The target is a toprim domain-containing protein from Thalassolituus.

Target sequence: MKTSSDYTQLCRLLGELPGVGSNAAERMAEWLIHHGPRTELEVVLNGINEAGVCPGCNRLMSRSGCSGCGQADQASSVLLVCATEKDLRAINDVLEFTGPVFVLHGELSPSRNIGPAQLQLDKLAARINEIDPLCVAIAVSASVEGRATAEFIFRKTGRSGQSGSVQEVIEWLRSRD

Starting binder sequence: MRLDEEAFRELLRELRRLRREFRRYFLRNAGSVDIEEFLEFKAANVRALVRRHIREHRRALRRRRRRR

Structure prediction before any mutation:
Amino acid sequence: MKTSSDYTQLCRLLGELPGVGSNAAERMAEWLIHHGPRTELEVVLNGINEAGVCPGCNRLMSRSGCSGCGQADQASSVLLVCATEKDLRAINDVLEFTGPVFVLHGELSPSRNIGPAQLQLDKLAARINEIDPLCVAIAVSASVEGRATAEFIFRKTGRSGQSGSVQEVIEWLRSRD
Amino acid sequence: MRLDEEAFRELLRELRRLRREFRRYFLRNAGSVDIEEFLEFKAANVRALVRRHIREHRRALRRRRRRR
């Protein structure tokens, strides 16, 4: 049976996910249509959309609010910027970083249509101006995209600091007392 | 640092690819793109790409010295 234009659109949207090719997207779409927990997935996605992101740290909010901005009520010498929530968790698994944070939810990539606006870099700049940190630490991948992201942020904000992988940022943060 | 001819040709291929990607990005976002910001976005990517090629070339030269 030929499915509707909604099926075709679902395949297209799933294929935009990182690491998902057209064959995988089709398998995912068929599974969701015939066997998957579509209603449950819809409820979860709507809940995420309703909560949104924190205006201060750009982290995904829960219904109970932002977990990161309250920790920033004490001035810190370092603002920690992470490309992803996963990277922030990895740093906190080792350090329990208590200063202010910001999560980009990606890296600059023209091929993925991710520019400064998509990463909310004006929001980051406003956050930096509000906090006025001595340094900015930027955890990004070792890719061209990650390095370009960090360079752009330093140039856009006029701040200095350290950028690199999660491990490099952990080591740098430890070296500061 | 000076690249050999093959490394230089590879960098040029990657720079042409990057130029095409930025052209598509610019056209896709034409109603909302800030020109100065776009130029800085492009510049950051070009510099990162060139620096990666220089680092890879240096590592290749250091590996040759160790094999002696």

Every structure and effect on binding here is computed from a predicted interface, not measured.

## Candidate 1

The binder's Glu21 (helix 1) touches the target's Pro110 and Ser111, and its Ala44 (helix 2) rests on target Ala148. Are Glu21→Val and Ala44→Arg predicted to weaken binding?

Yes, greatly, so the starting design remains the running best. No reliable complex emerges. Arginine may be too bulky for alanine's place, though the valine could also be responsible.

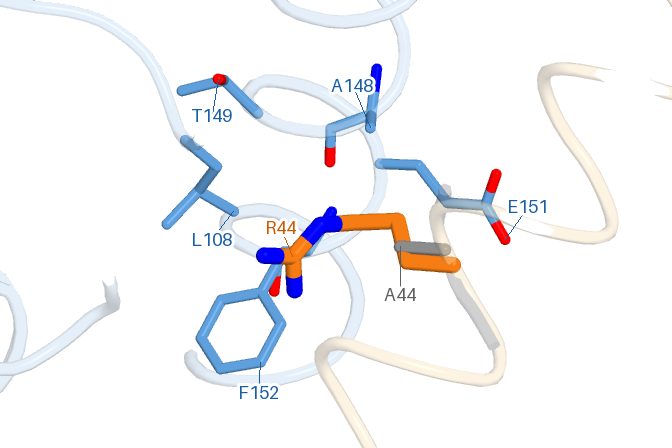
Ala44→Arg near target Ala148 and Phe152, overlaid on the earlier pose, with the old side chain gray, the new one orange and target residues blue. These views use one predicted model apiece and draw its polar contacts as dashes; only those that persist from model to model count as bonds in the text.

## Candidate 2

On binder helix 2, Glu40 touches target Phe152 and forms a salt bridge with Arg155, while Phe41 lies against target Leu108, Pro110, Gly115 and Pro116. Is predicted binding diminished by Glu40→Asn and Phe41→Asn?

Yes, severely, and both are dropped. The binder has no dependable placement, plausibly because a small polar amide cannot cover the nonpolar patch beneath Phe41. The lost charge may also matter.

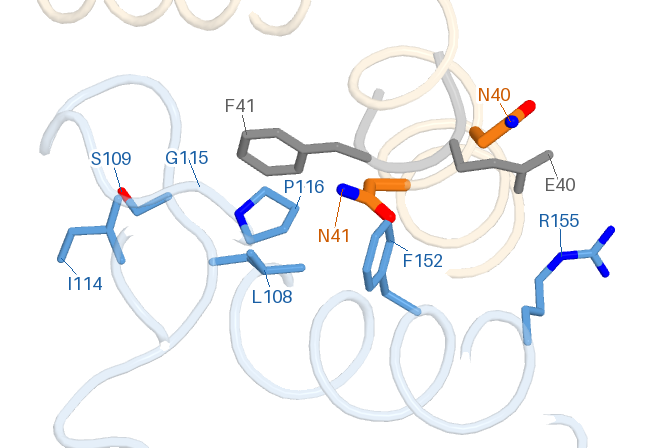
Glu40→Asn and Phe41→Asn near target Leu108, Pro116 and Phe152, overlaid on the earlier pose.

## Candidate 3

The binder's Phe22 (helix 1) meets target Pro110, and its Arg55 (helix 2) lies against the similarly charged target Arg147. Does computed binding rise after Phe22→Leu and Arg55→Ala?

No, it falls steeply, and neither is kept. The complex becomes uncertain. Removing a repulsion should help, so suspicion falls on losing the aromatic ring, a good partner for proline.

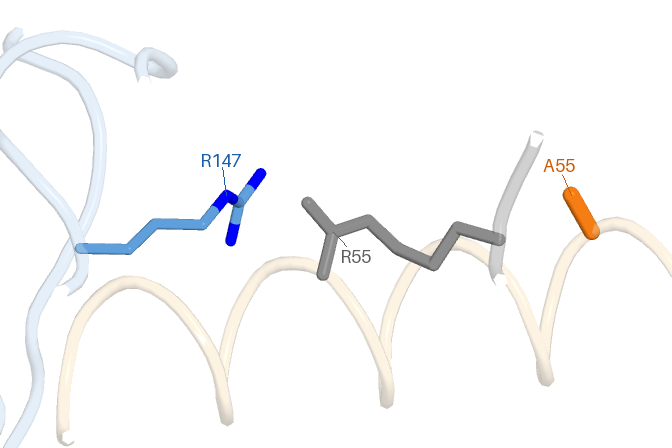
Arg55→Ala near target Arg147, overlaid on the earlier pose.

## Candidate 4

Binder Asn29 (helix 1) hydrogen-bonds to target Asn113. Binder Glu37 (helix 2) touches target Pro116 and Phe152, sits near Asp122 and pairs with Lys156. Are Asn29→Tyr and Glu37→Ile expected to enhance or reduce affinity?

They are expected to reduce it greatly and are discarded. No trustworthy arrangement appears. Isoleucine cannot form the salt bridge and tyrosine may overreach the hydrogen bond, so either could be the cause.

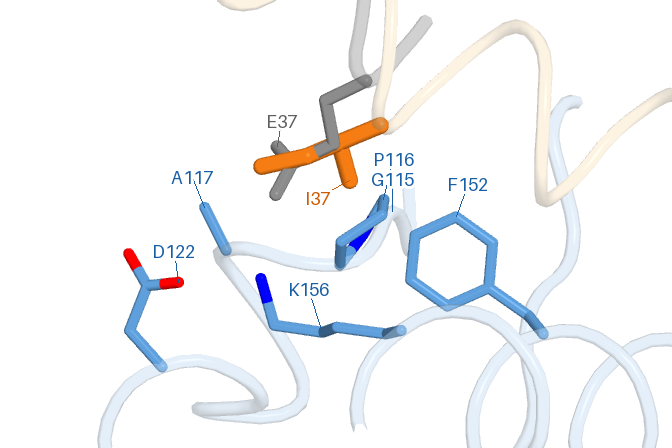
Glu37→Ile near target Pro116 and Lys156, overlaid on the earlier pose.

## Candidate 5

On binder helix 2, Glu40 contacts target Phe152 and Arg155, and Leu49 touches target Val144. Would Glu40→Ser and Leu49→Ile make the modelled binder stick better?

No, predicted binding is much worse, and the starting design stands. The binder's position is unresolved. Serine may be too short to cover Phe152, or isoleucine's branching may suit the helix poorly.

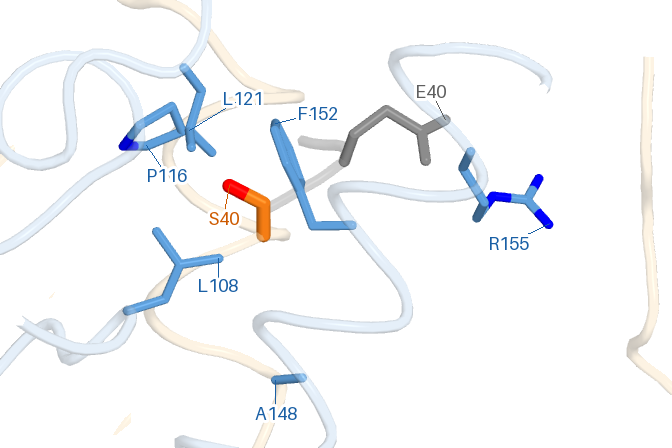
Glu40→Ser near target Phe152 and Arg155, overlaid on the earlier pose.

## Candidate 6

Further along binder helix 2, Arg52 touches target Val144 and Arg55 abuts target Arg147. True or false: Arg52→His and Arg55→Ala weaken predicted binding.

False: predicted binding strengthens, and this becomes the running best. His52 keeps the Val144 contact, while Ala55 makes no lasting one. Shedding positive charge near Arg147 probably eases repulsion, although neither mutation can be credited alone.

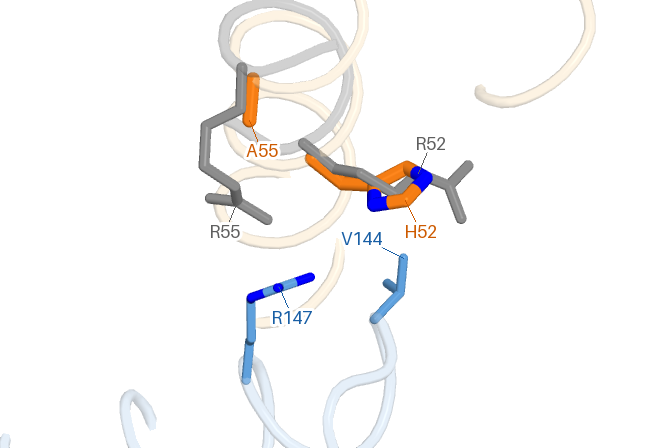
Arg52→His and Arg55→Ala beside target Val144 and Arg147.

## Candidate 7

Binder Phe22 rests on target Pro110. Binder Arg47 (helix 2) pairs with target Glu151 but also lies against the positive Arg155. Might Phe22→Leu and Arg47→Gln give a weaker binder in the prediction?

Yes, far weaker, so both are set aside. No convincing complex forms. Phe22→Leu has now accompanied a collapse twice, suggesting that the ring matters, though a salt bridge is also removed here.

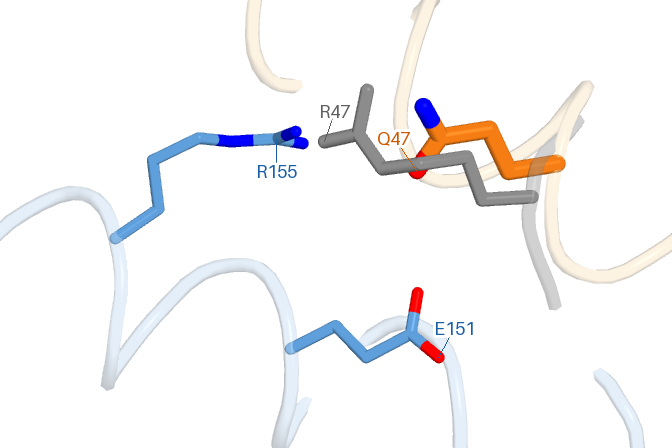
Arg47→Gln beside target Glu151 and Arg155.

## Candidate 8

On binder helix 2, Arg47 contacts target Glu151 and Arg155, and Ala48 sits against target Arg147 and Ala148. Is modelled binding diminished by Arg47→Gln and Ala48→Gly?

No, it is about the same, and the running best stays. Gln47 still touches Glu151, while Gly48 only grazes the target. Losing an attraction and a repulsion together may cancel out. This tolerance further implicates Phe22→Leu in candidate 7.

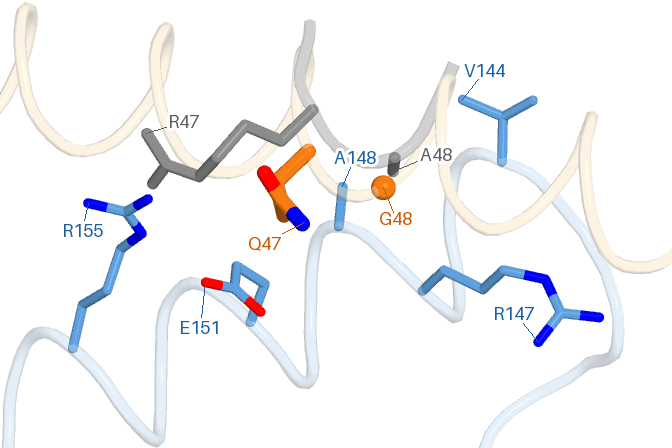
Arg47→Gln and Ala48→Gly facing target Arg147, Ala148 and Glu151.

## Candidate 9

In the running best, helix 2 places Glu40 on target Phe152 and Asn45 on target Ala148. Does predicted binding rise after Glu40→Leu and Asn45→Met?

Yes, it rises, and both join the running best. Leu40 contacts the target's Phe152, Arg155 and Lys156, while Met45 reaches Leu108 and Pro110 as well as Ala148. Binder Asn29 also gains a hydrogen bond to target Gln118. Together the nonpolar side chains probably bury more greasy surface, including the carbon stems of arginine and lysine.

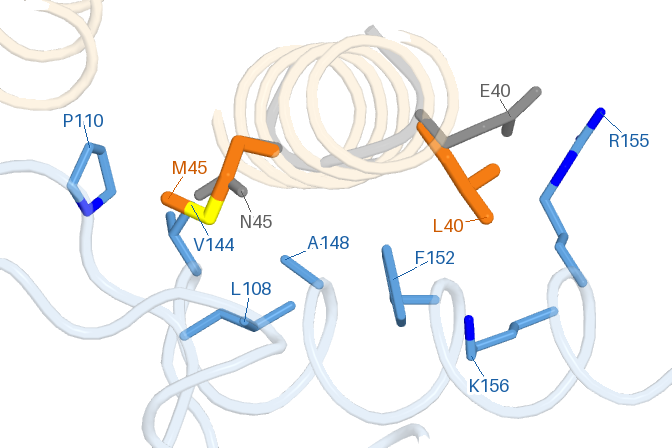
Glu40→Leu and Asn45→Met among target Leu108, Pro110, Ala148 and Phe152.

## Candidate 10

On binder helix 1, Glu21 touches target Pro110 and Ser111, and Tyr25 spans the target loop at Pro110, Asn113 and Gly115. Should Glu21→Leu and Tyr25→His enhance or reduce affinity?

They are expected to reduce it and are not retained. Leu21 keeps its partners. His25 hydrogen-bonds to Asn113 but loses Pro110 and Gly115, so the smaller ring's poorer coverage is the likelier cause.

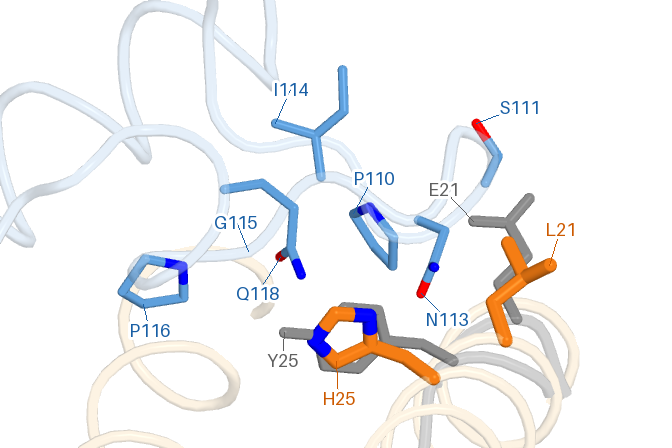
Glu21→Leu and Tyr25→His along target Pro110, Ser111 and Asn113.

## Candidate 11

Binder Arg24 (helix 1) has no regular target partner, while binder Ala48 touches target Val144, Arg147 and Ala148. Do Arg24→Gly and Ala48→Gly make the binder stick better?

No, predicted binding stays roughly where it was, and neither is adopted. Gly24 remains uninvolved, and Gly48 merely brushes its neighbors. Alanine's methyl group apparently adds little.

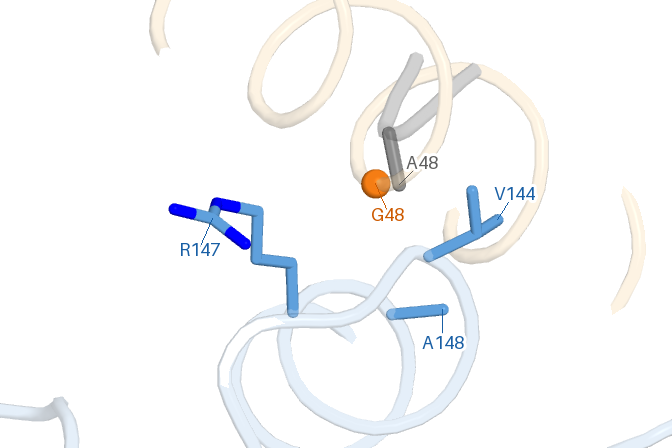
Ala48→Gly opposite target Val144, Arg147 and Ala148.

## Candidate 12

Binder Glu21 meets target Pro110 and Ser111, and binder Arg47 pairs with target Glu151 beside Arg155. True or false: Glu21→Asn and Arg47→Asn weaken computed binding.

False: it hardly shifts, and the running best is unchanged. Asn21 keeps both contacts and Asn47 hydrogen-bonds to Glu151, although binder Arg51 loses its salt bridge there. Neutral polar groups seem sufficient at both positions.

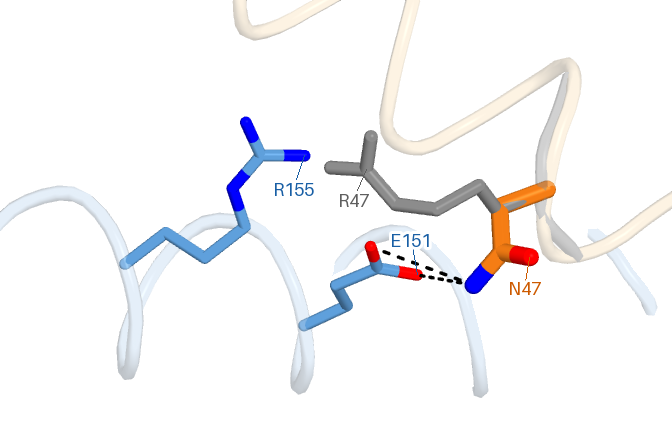
Arg47→Asn beside target Glu151 and Arg155.

## Candidate 13

Binder Phe22 touches target Pro110, and binder Leu40 lies against target Phe152, Arg155 and Lys156. Are Phe22→Tyr and Leu40→Tyr predicted to weaken binding?

Yes, and both are left behind. Tyr22 still meets Pro110, but Tyr40 loses Lys156. A flat ring may fit there less well than leucine, though the added hydroxyl at 22 could also carry a cost.

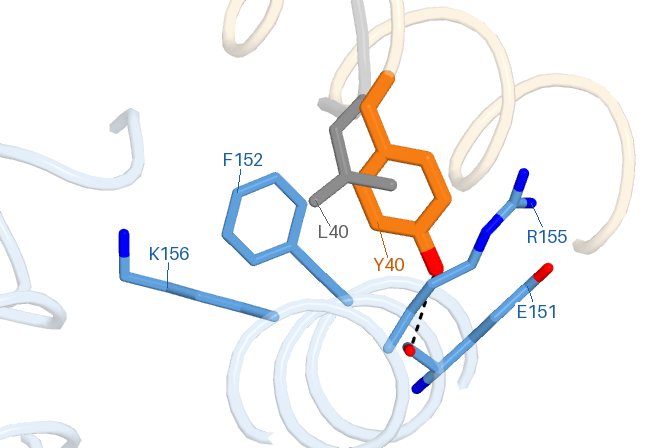
Leu40→Tyr near target Phe152, Arg155 and Lys156.

## Candidate 14

Binder Tyr25 covers target Pro110, Asn113 and Gly115, while binder Leu40 contacts target Phe152, Arg155 and Lys156. Is predicted binding diminished by Tyr25→Gln and Leu40→Phe?

Yes, sharply, so the running best holds. Gln25 only skims the loop, binder Arg28 and Asn29 lose their target contacts, and Phe40 misses Lys156. Tyrosine's ring may hold this end of helix 1 against the loop, though both mutations could contribute.

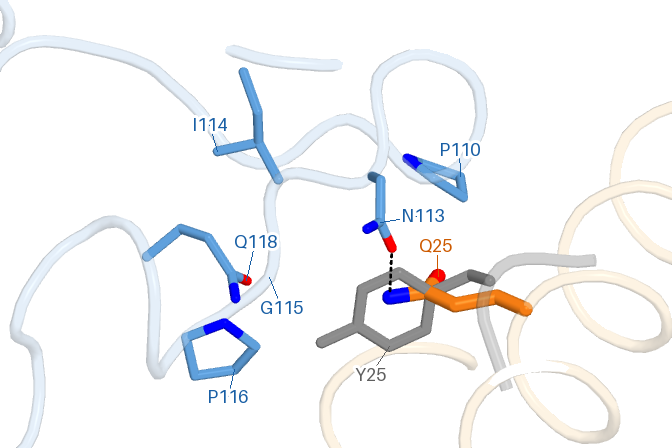
Tyr25→Gln beside target Pro110, Asn113 and Gly115.

## Candidate 15

Binder Arg28 (helix 1) touches target Asn113, and binder Arg51 (helix 2) forms a salt bridge with target Glu151. Does modelled binding rise after Arg28→Glu and Arg51→His?

No, it stays about level, and neither is carried forward. Glu28 scarcely reaches Asn113, while His51 rests on and hydrogen-bonds to target Arg147, perhaps offsetting the lost bridge.

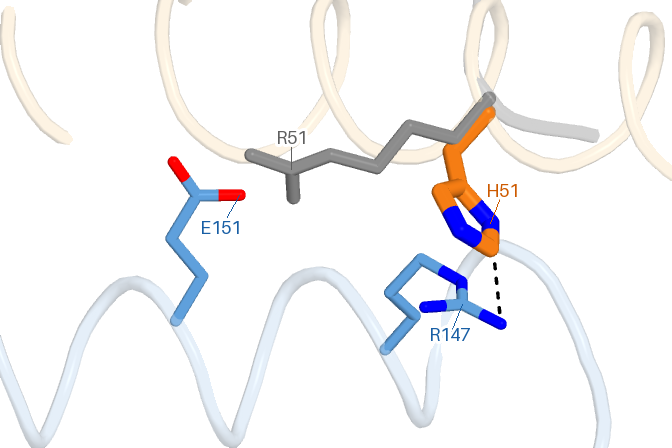
Arg51→His near target Arg147 and Glu151.

## Candidate 16

Binder Ala44 sits against target Ala148 and Phe152, and binder Arg51 pairs with target Glu151. Are Ala44→Lys and Arg51→Tyr expected to enhance or reduce affinity?

They are expected to reduce it greatly and are rejected. No credible placement remains. As in candidate 1, a long, charged side chain at 44 probably crowds the interface, though Tyr51 cannot be cleared.

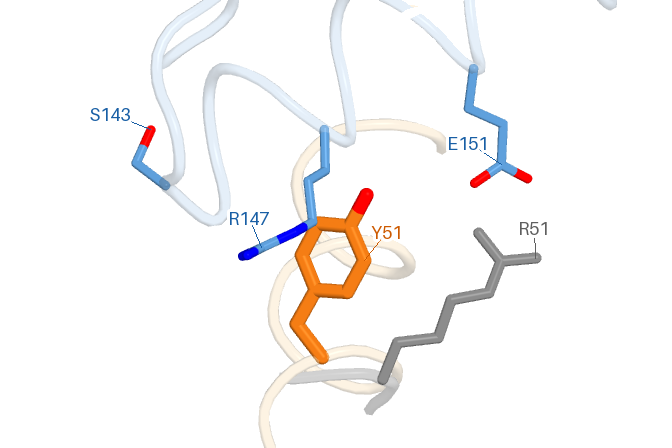
Arg51→Tyr near target Arg147 and Glu151, overlaid on the earlier pose.

## What the target wants

Candidate 9 is the overall best, carrying Glu40→Leu, Asn45→Met, Arg52→His and Arg55→Ala. It has a confidently modelled interface and is predicted to bind better than the start.

Final binder sequence: MRLDEEAFRELLRELRRLRREFRRYFLRNAGSVDIEEFLLFKAAMVRALVRHHIAEHRRALRRRRRRR

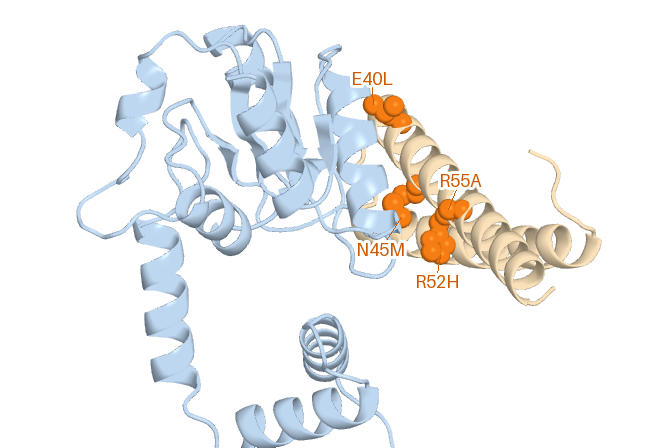
The final complex, with the target pale blue, the binder pale orange and the mutated side chains as orange spheres.

Since mutations came in pairs, each preference is an inference. The predictions favor aromatic binder residues Phe22, Tyr25 and Phe41 against the target's stretch from Leu108 to Pro116, with nonpolar Met45 alongside and Leu40 on target Phe152. They favor a small residue at binder position 44, less positive charge at 52 and 55 near target Arg147, and keeping Asn29, Glu37 and Leu49. Binder positions 21, 24, 28, 47, 48 and 51 tolerate some substitutions.

The predictions argue against shrinking the aromatics, putting short polar or aromatic side chains at 40, and placing long, charged ones at 44.